User: The target is ADP-ribose pyrophosphatase from Pseudomonadota.

Target sequence: MAHFSMQFGRTEHGKIYKERPSVYGLCARNDEKIALVKVGDATRFHYDLPGGGVESGESDAEAVVREFDEETGLTVWPVRQLNRAGQFWINDGVPTNSLSVFFEVELTATEGSPIEPDHELVWVPVEEALKKVRHDAHSWAILSWLRERTINLRGRR

Starting minibinder: DDDEELDKELAEIFLDRLFSNHDGVIRVSVYDLTTGERTLASSKADAAAILRAIASDDDSDFFIEVE

The two are predicted to dock like this:
Amino acid sequence: MAHFSMQFGRTEHGKIYKERPSVYGLCARNDEKIALVKVGDATRFHYDLPGGGVESGESDAEAVVREFDEETGLTVWPVRQLNRAGQFWINDGVPTNSLSVFFEVELTATEGSPIEPDHELVWVPVEEALKKVRHDAHSWAILSWLRERTINLRGRR
Amino acid sequence: DDDEELDKELAEIFLDRLFSNHDGVIRVSVYDLTTGERTLASSKADAAAILRAIASDDDSDFFIEVE
């Protein structure tokens, strides 16, 4: 069983939260923006890291590549695993604990067209992304990435 | 020293998000899942100190609950 370093979210008494193995990716550009997906419509939307549930027979790495293609049209390659976190939330009416693995990913190919009509790729400055993402687990992953990047830029390895 | 200042800044950013995004009683419970211990942070400063310690500890597991 995967060991999670952080667990976020609030539970309601009497509800059973289904485990959902999930993956998300952090794709940074050289202008210090990261890829998010704006999910919903003009009147009700939220921001997430690209990602979602791992499908049967799929590795975590395969899942994050698939999710980026489906949600953003970007072709990416996972370059390292960042961290893990759980998130309690209501997934389309279903109480869920998303057991998420976060990857740093690289953009590797020409942009495609996303096939999810209610998902819009946006490139967001890191500082704004920390505030905008719906889930605390996603914000924690972005924060962890920013910490390591800052330390590495200071010349520590 | 520089890493410690970075961790303070990052913890404050994360806590500002937590308190802004969660209504109700402002208490942060930190559960150490390895030991089963619970620490209740009743101020933003206490919660920040705990989050800074967590951020620098790669081997520990924690549950964060905002009440």

Structures and binding effects here are all computed, not measured.

What does Arg17→Lys/Phe63→Leu do to the binder?

Expert: Computed binding goes down. Arg17, in the first helix, hydrogen-bonds to the target backbone at Leu130, Lys131, Val133, Arg134 and His135. Lysine keeps the salt bridge to target Asp136 and adds a bond to Ser139, but of those backbone partners retains only Val133, probably because it lacks arginine's broad, forked tip. On the third strand, Leu63 loses target Phe88, so either substitution could be responsible.

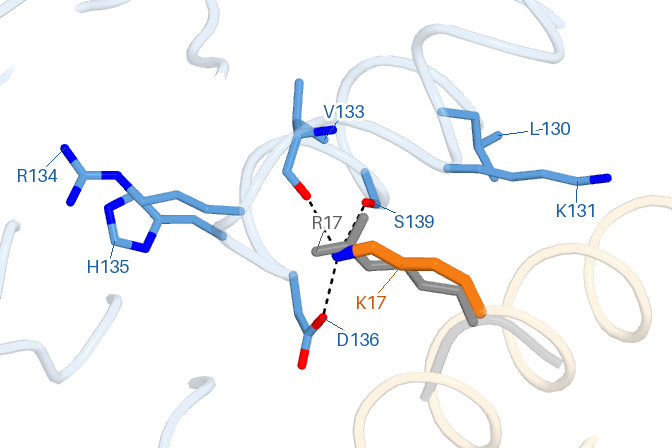
Arg17→Lys near target Val133, Asp136 and Ser139, with the old side chain gray, the new one orange and target residues blue. These views use one predicted model apiece and draw its polar contacts as dashes; only those that persist from model to model count as bonds in the text.

User: What about Glu67→Leu, at the binder's end?

Expert: It is predicted to be neutral. Glu67 only grazes target Arg10, and leucine finds no lasting partner, so the charge seems dispensable. The starting sequence remains the working design.

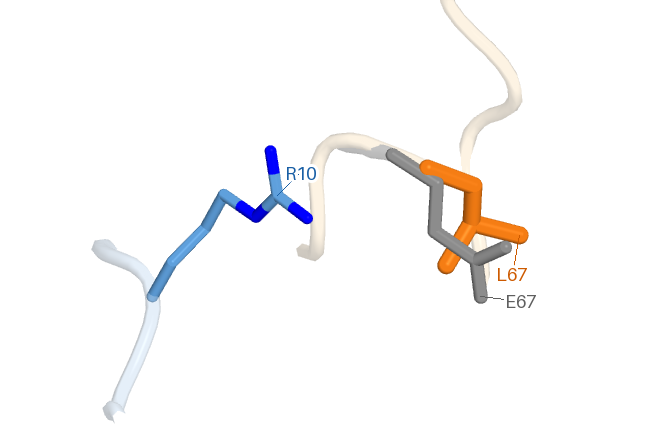
Glu67→Leu beside target Arg10.

User: And Ile64→Val, on the third strand?

Expert: This is a predicted gain, and becomes the working design. The binder shifts: Val64 gives up target Phe8, keeps Met6, and pairs its backbone with Ser5 as well as Gln7. Binder Val66 now covers Phe8 and also pairs with Gln7. The smaller side chain may let the strands align better.

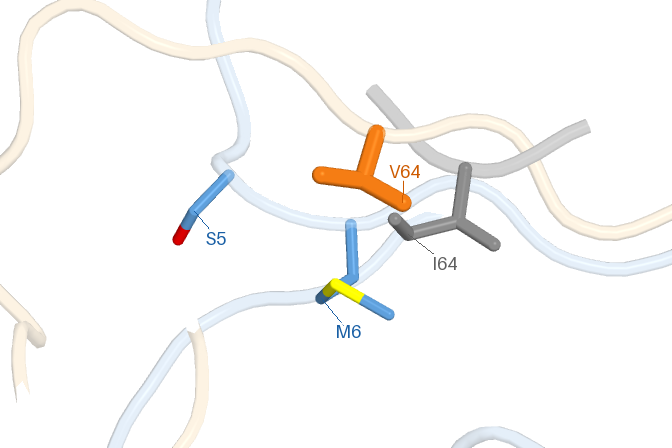
Ile64→Val near target Ser5 and Met6, with the old binder overlaid on the new pose.

User: How does Asn21→Leu fare?

Expert: Computed binding holds steady, so it is not kept. Either side chain merely brushes target Asp136, leaving little to gain or lose.

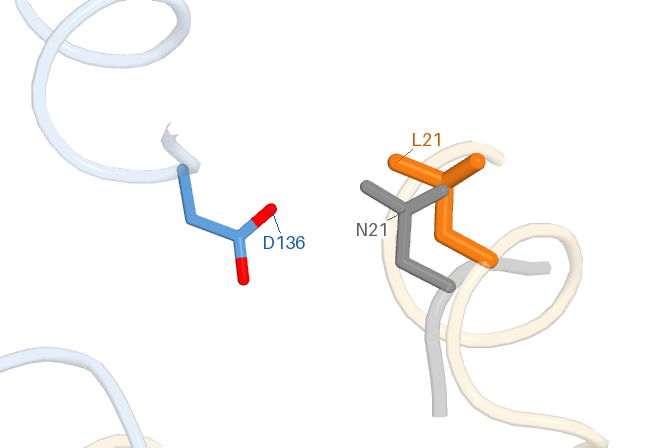
Asn21→Leu beside target Asp136.

User: What happens with Asp7→His, in the first helix?

Expert: The score rates it about equal, and Asp7 stays. Histidine still rests against target Arg147 but loses the salt bridge. Binder Leu10 trades target Leu143 and Arg147 for Leu130 and Leu146, which may compensate.

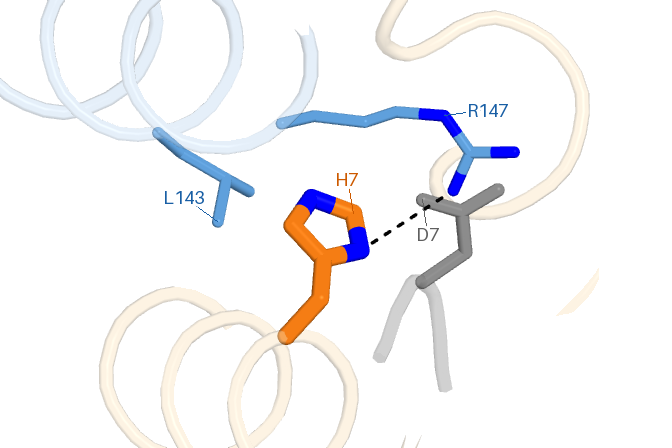
Asp7→His near target Leu143 and Arg147, with the old binder overlaid on the new pose.

User: And Phe14→Ile, further along that helix?

Expert: The predicted loss is large, and the variant is dropped. Phe14 nestles among target Phe8, Ser139, Trp140 and Leu143, whereas isoleucine reaches only Trp140 and Leu143. This mostly hydrophobic site appears to need the ring's size and flat face.

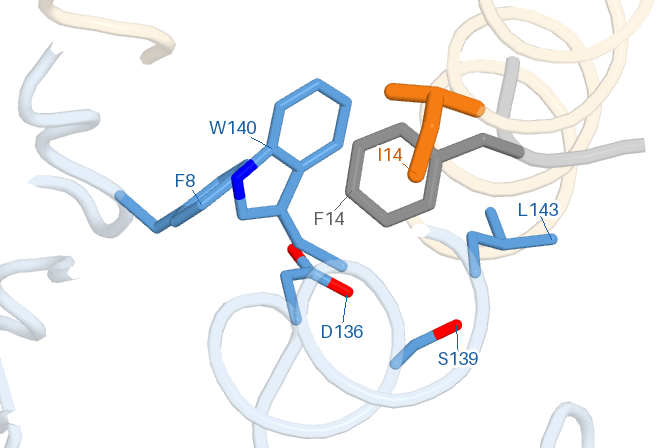
Phe14→Ile among target Phe8, Ser139, Trp140 and Leu143.

User: What about Phe63→Val/Val66→Gln, both on the third strand?

Expert: It is inferior by the score and is set aside. Val63 loses the ring's contacts with target Met1, Phe4, Ser5 and Gln7. Gln66 loses Val66's contact with target Phe8 and its backbone pairing with Gln7 and Gly9. Binder Val64 comes unpaired too, suggesting the strand peels away, though neither substitution can be singled out.

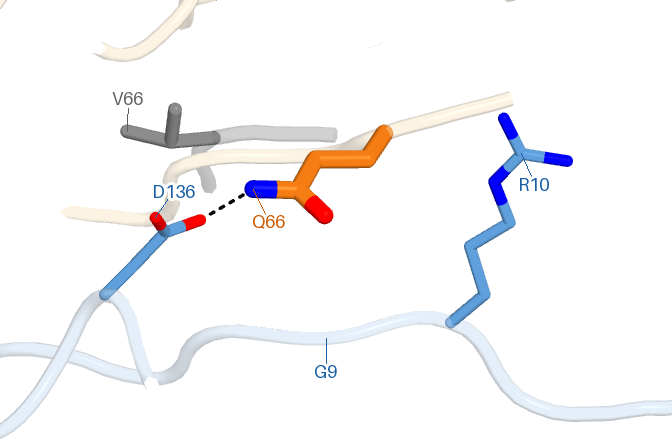
Val66→Gln near target Gly9, Arg10 and Asp136, with the old binder overlaid on the new pose.

User: Does Phe62→Tyr change anything?

Expert: Computed binding is essentially unchanged, and the working design stands. Both rings only skim target Ser5, and the added hydroxyl finds no target partner.

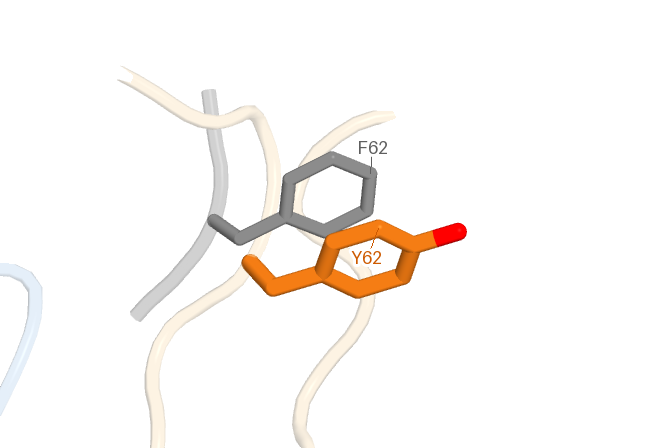
Phe62→Tyr, with no target residue close enough to draw.

User: How about Val25→Lys/Phe63→Tyr?

Expert: The pair is predicted to be neutral and is not adopted. Lys25, in a loop, gains a backbone hydrogen bond to target Arg10. Tyr63 keeps target Ser5 and Gln7 but loses Met1 and Phe4. These changes may cancel, or both may matter little.

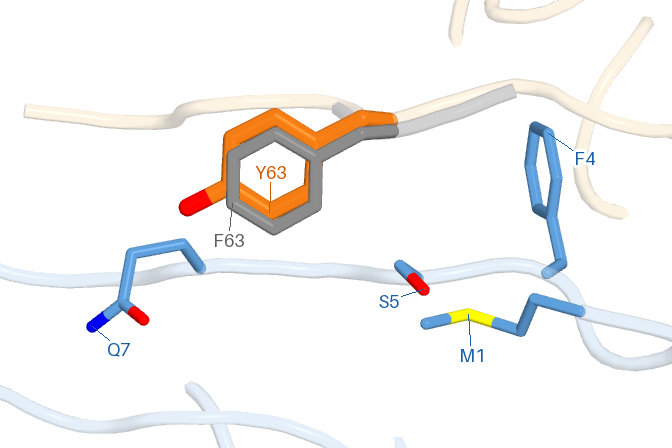
Phe63→Tyr near target Met1, Phe4, Ser5 and Gln7.

User: And Leu18→Phe/Leu33→Gln?

Expert: This variant is far less likely to bind, by the model, and is discarded. Phe18, in the first helix, lies against target Asp136 as leucine did. Loop residue 33 loses a marginal touch on target His3, and binder Phe63 loses Phe4. Crowding by the new ring is conceivable, but the contacts do not explain so large a drop.

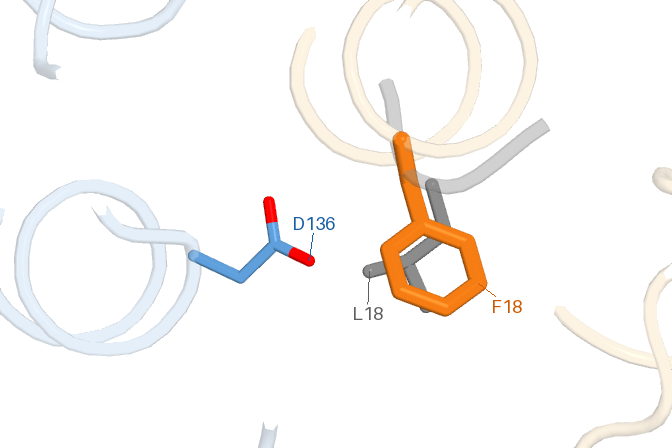
Leu18→Phe beside target Asp136.

User: What does Ser56→Asn/Val66→Ala do?

Expert: Computed binding goes down, so neither is kept. Position 56, in the second helix, stays at the fringe of target Arg147. Ala66 loses target Phe8 and the pairing with Gln7 and Gly9. Both variants replacing Val66 disrupt this pairing, which hints that valine matters, although each carries another substitution.

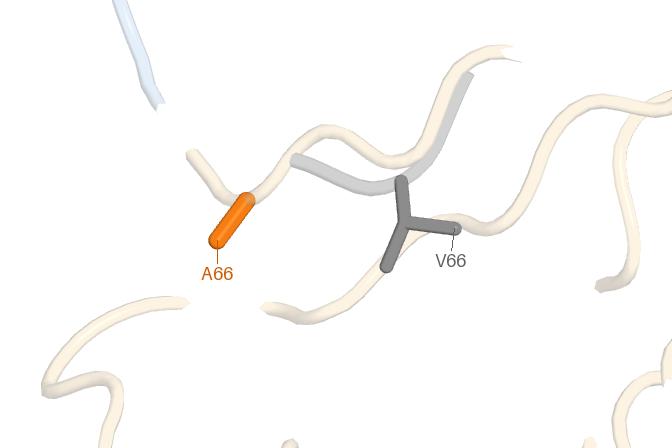
Val66→Ala, with the old binder overlaid on the new pose and no target residue close enough to draw.

User: What about Leu33→Arg?

Expert: It is predicted to be beneficial and joins the working design. Arginine, like leucine, makes only glancing contact with target His3, so the contacts leave the gain unexplained.

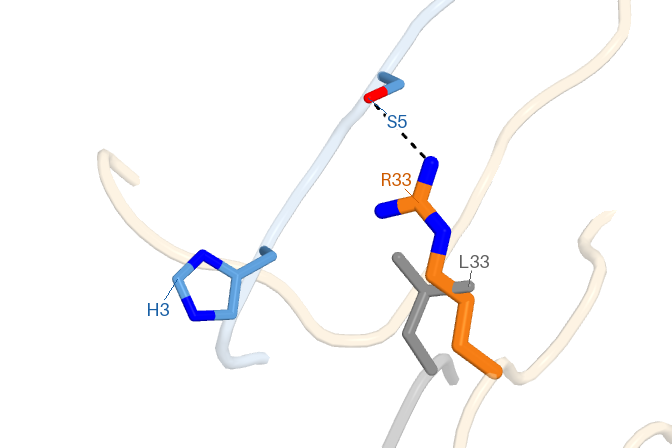
Leu33→Arg near target His3 and Ser5.

User: And Phe63→Arg?

Expert: The model sees no real difference, and Phe63 stays. Arginine keeps target Gln7 and loses Ser5, which instead hydrogen-bonds to binder Asp58. An aromatic ring seems optional here.

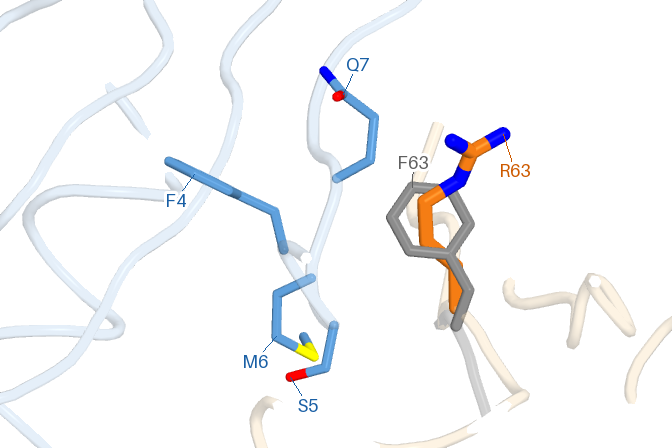
Phe63→Arg near target Phe4, Ser5, Met6 and Gln7.

User: How does Phe62→Val/Glu67→Arg turn out?

Expert: It is a predicted loss and is not carried forward. Val62, formerly a peripheral position, pairs with target Ser5 and Gln7 and touches Met6, while binder Val64 loses Ser5 and Met6. Arg67 loses the backbone bond Glu67 now makes to target Arg10. Slipped strand pairing or repulsion between the arginines could contribute.

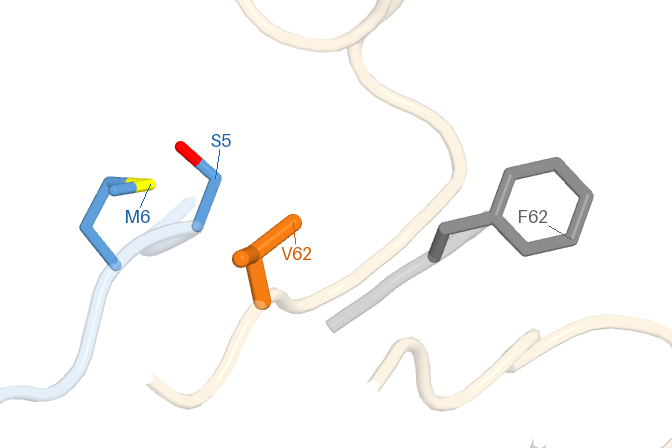
Phe62→Val near target Ser5 and Met6, with the old binder overlaid on the new pose.

User: What about Ala55→Leu/Asp61→Asn?

Expert: Computed binding goes up, making this the working design. In the second helix, Ala55 reaches only target Trp140, while leucine extends to Leu143 and Arg147 too. Loop residue 61 has no stable target contact either way. Fuller hydrophobic packing is the likelier cause, though the pair is not separated.

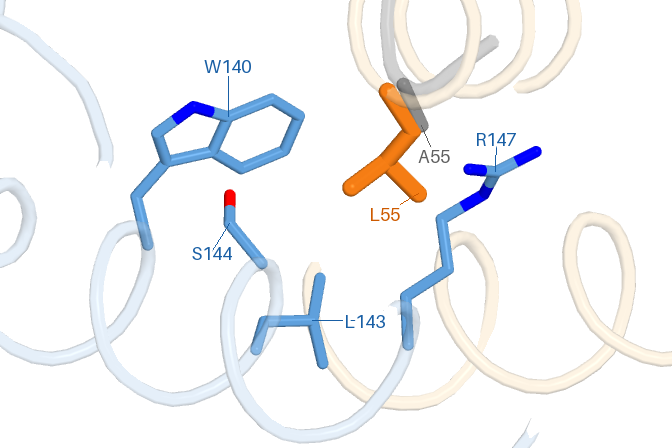
Ala55→Leu among target Trp140, Leu143, Ser144 and Arg147.

User: And Val64→Asn?

Expert: It is predicted to be deleterious, so Val64 stays. Backbone pairing with target Ser5 and Gln7 persists, as does contact with Met6, so no lost contact accounts for it. Polar asparagine probably suits methionine less well, and it generally favors strands less than valine does.

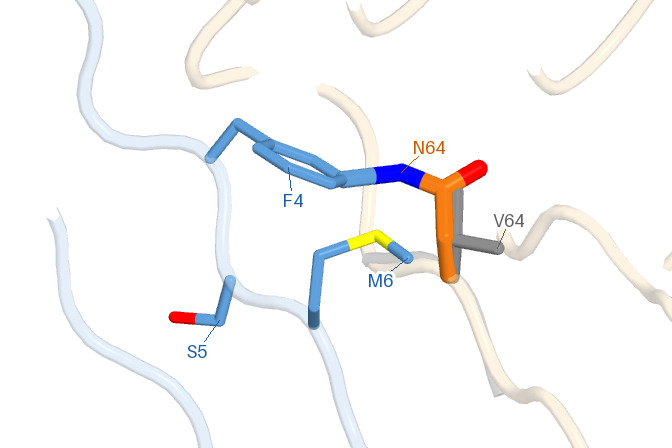
Val64→Asn near target Phe4, Ser5 and Met6.

User: What does Phe62→Val/Phe63→Arg do?

Expert: It is superior by the score and becomes the working design. Position 62 stays marginal to target Ser5, while Arg63 keeps Met6 and Gln7 but gives up Phe4 and Ser5. The contacts offer no clear reason for the gain. Earlier, Arg63 alone is neutral and Val62 belongs to a losing pair, so the benefit may depend on their combination or on the intervening substitutions.

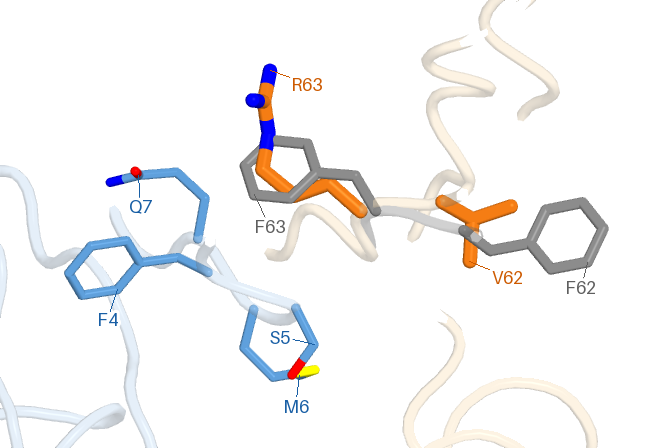
Phe62→Val/Phe63→Arg near target Phe4, Ser5, Met6 and Gln7.

User: Which design is best overall, and what does this target want?

Expert: That last variant is best, with a confidently modelled interface and computed binding far above the start. It carries Leu33→Arg/Ala55→Leu/Asp61→Asn/Phe62→Val/Phe63→Arg/Ile64→Val.

Final sequence: DDDEELDKELAEIFLDRLFSNHDGVIRVSVYDRTTGERTLASSKADAAAILRAILSDDDSNVRVEVE

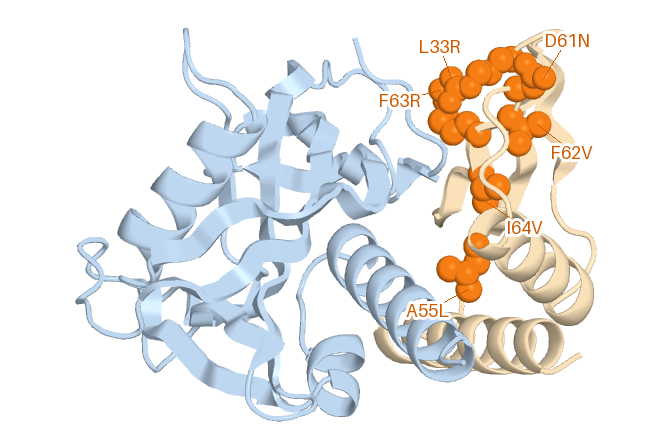
The final complex, with the target pale blue, the binder pale orange and side chains that differ from the start as orange spheres.

The predictions favor hydrophobic cover around target Trp140 and Leu143, with an aromatic ring at binder position 14 and probably leucine at 55, supported by Leu10, Leu51 and Ile54. Beside this patch, they appear to favor binder Arg17, which bonds to both the target backbone and Asp136.

They also favor a strand paired with target Ser5, Gln7 and Gly9, with small, branched, nonpolar side chains: valine at binder position 64 against Met6 and, less certainly, at 66 against Phe8. Arginine is preferred to leucine at binder position 33, and in the final model it bonds to the backbone of target Phe4. Binder positions 7, 21, 62, 63 and 67 each tolerate a single substitution.

The predictions argue against shrinking binder Phe14, making position 64 polar or disturbing the strand pairing. Lys17 and Phe18 also warrant caution, though each appears only in a losing pair.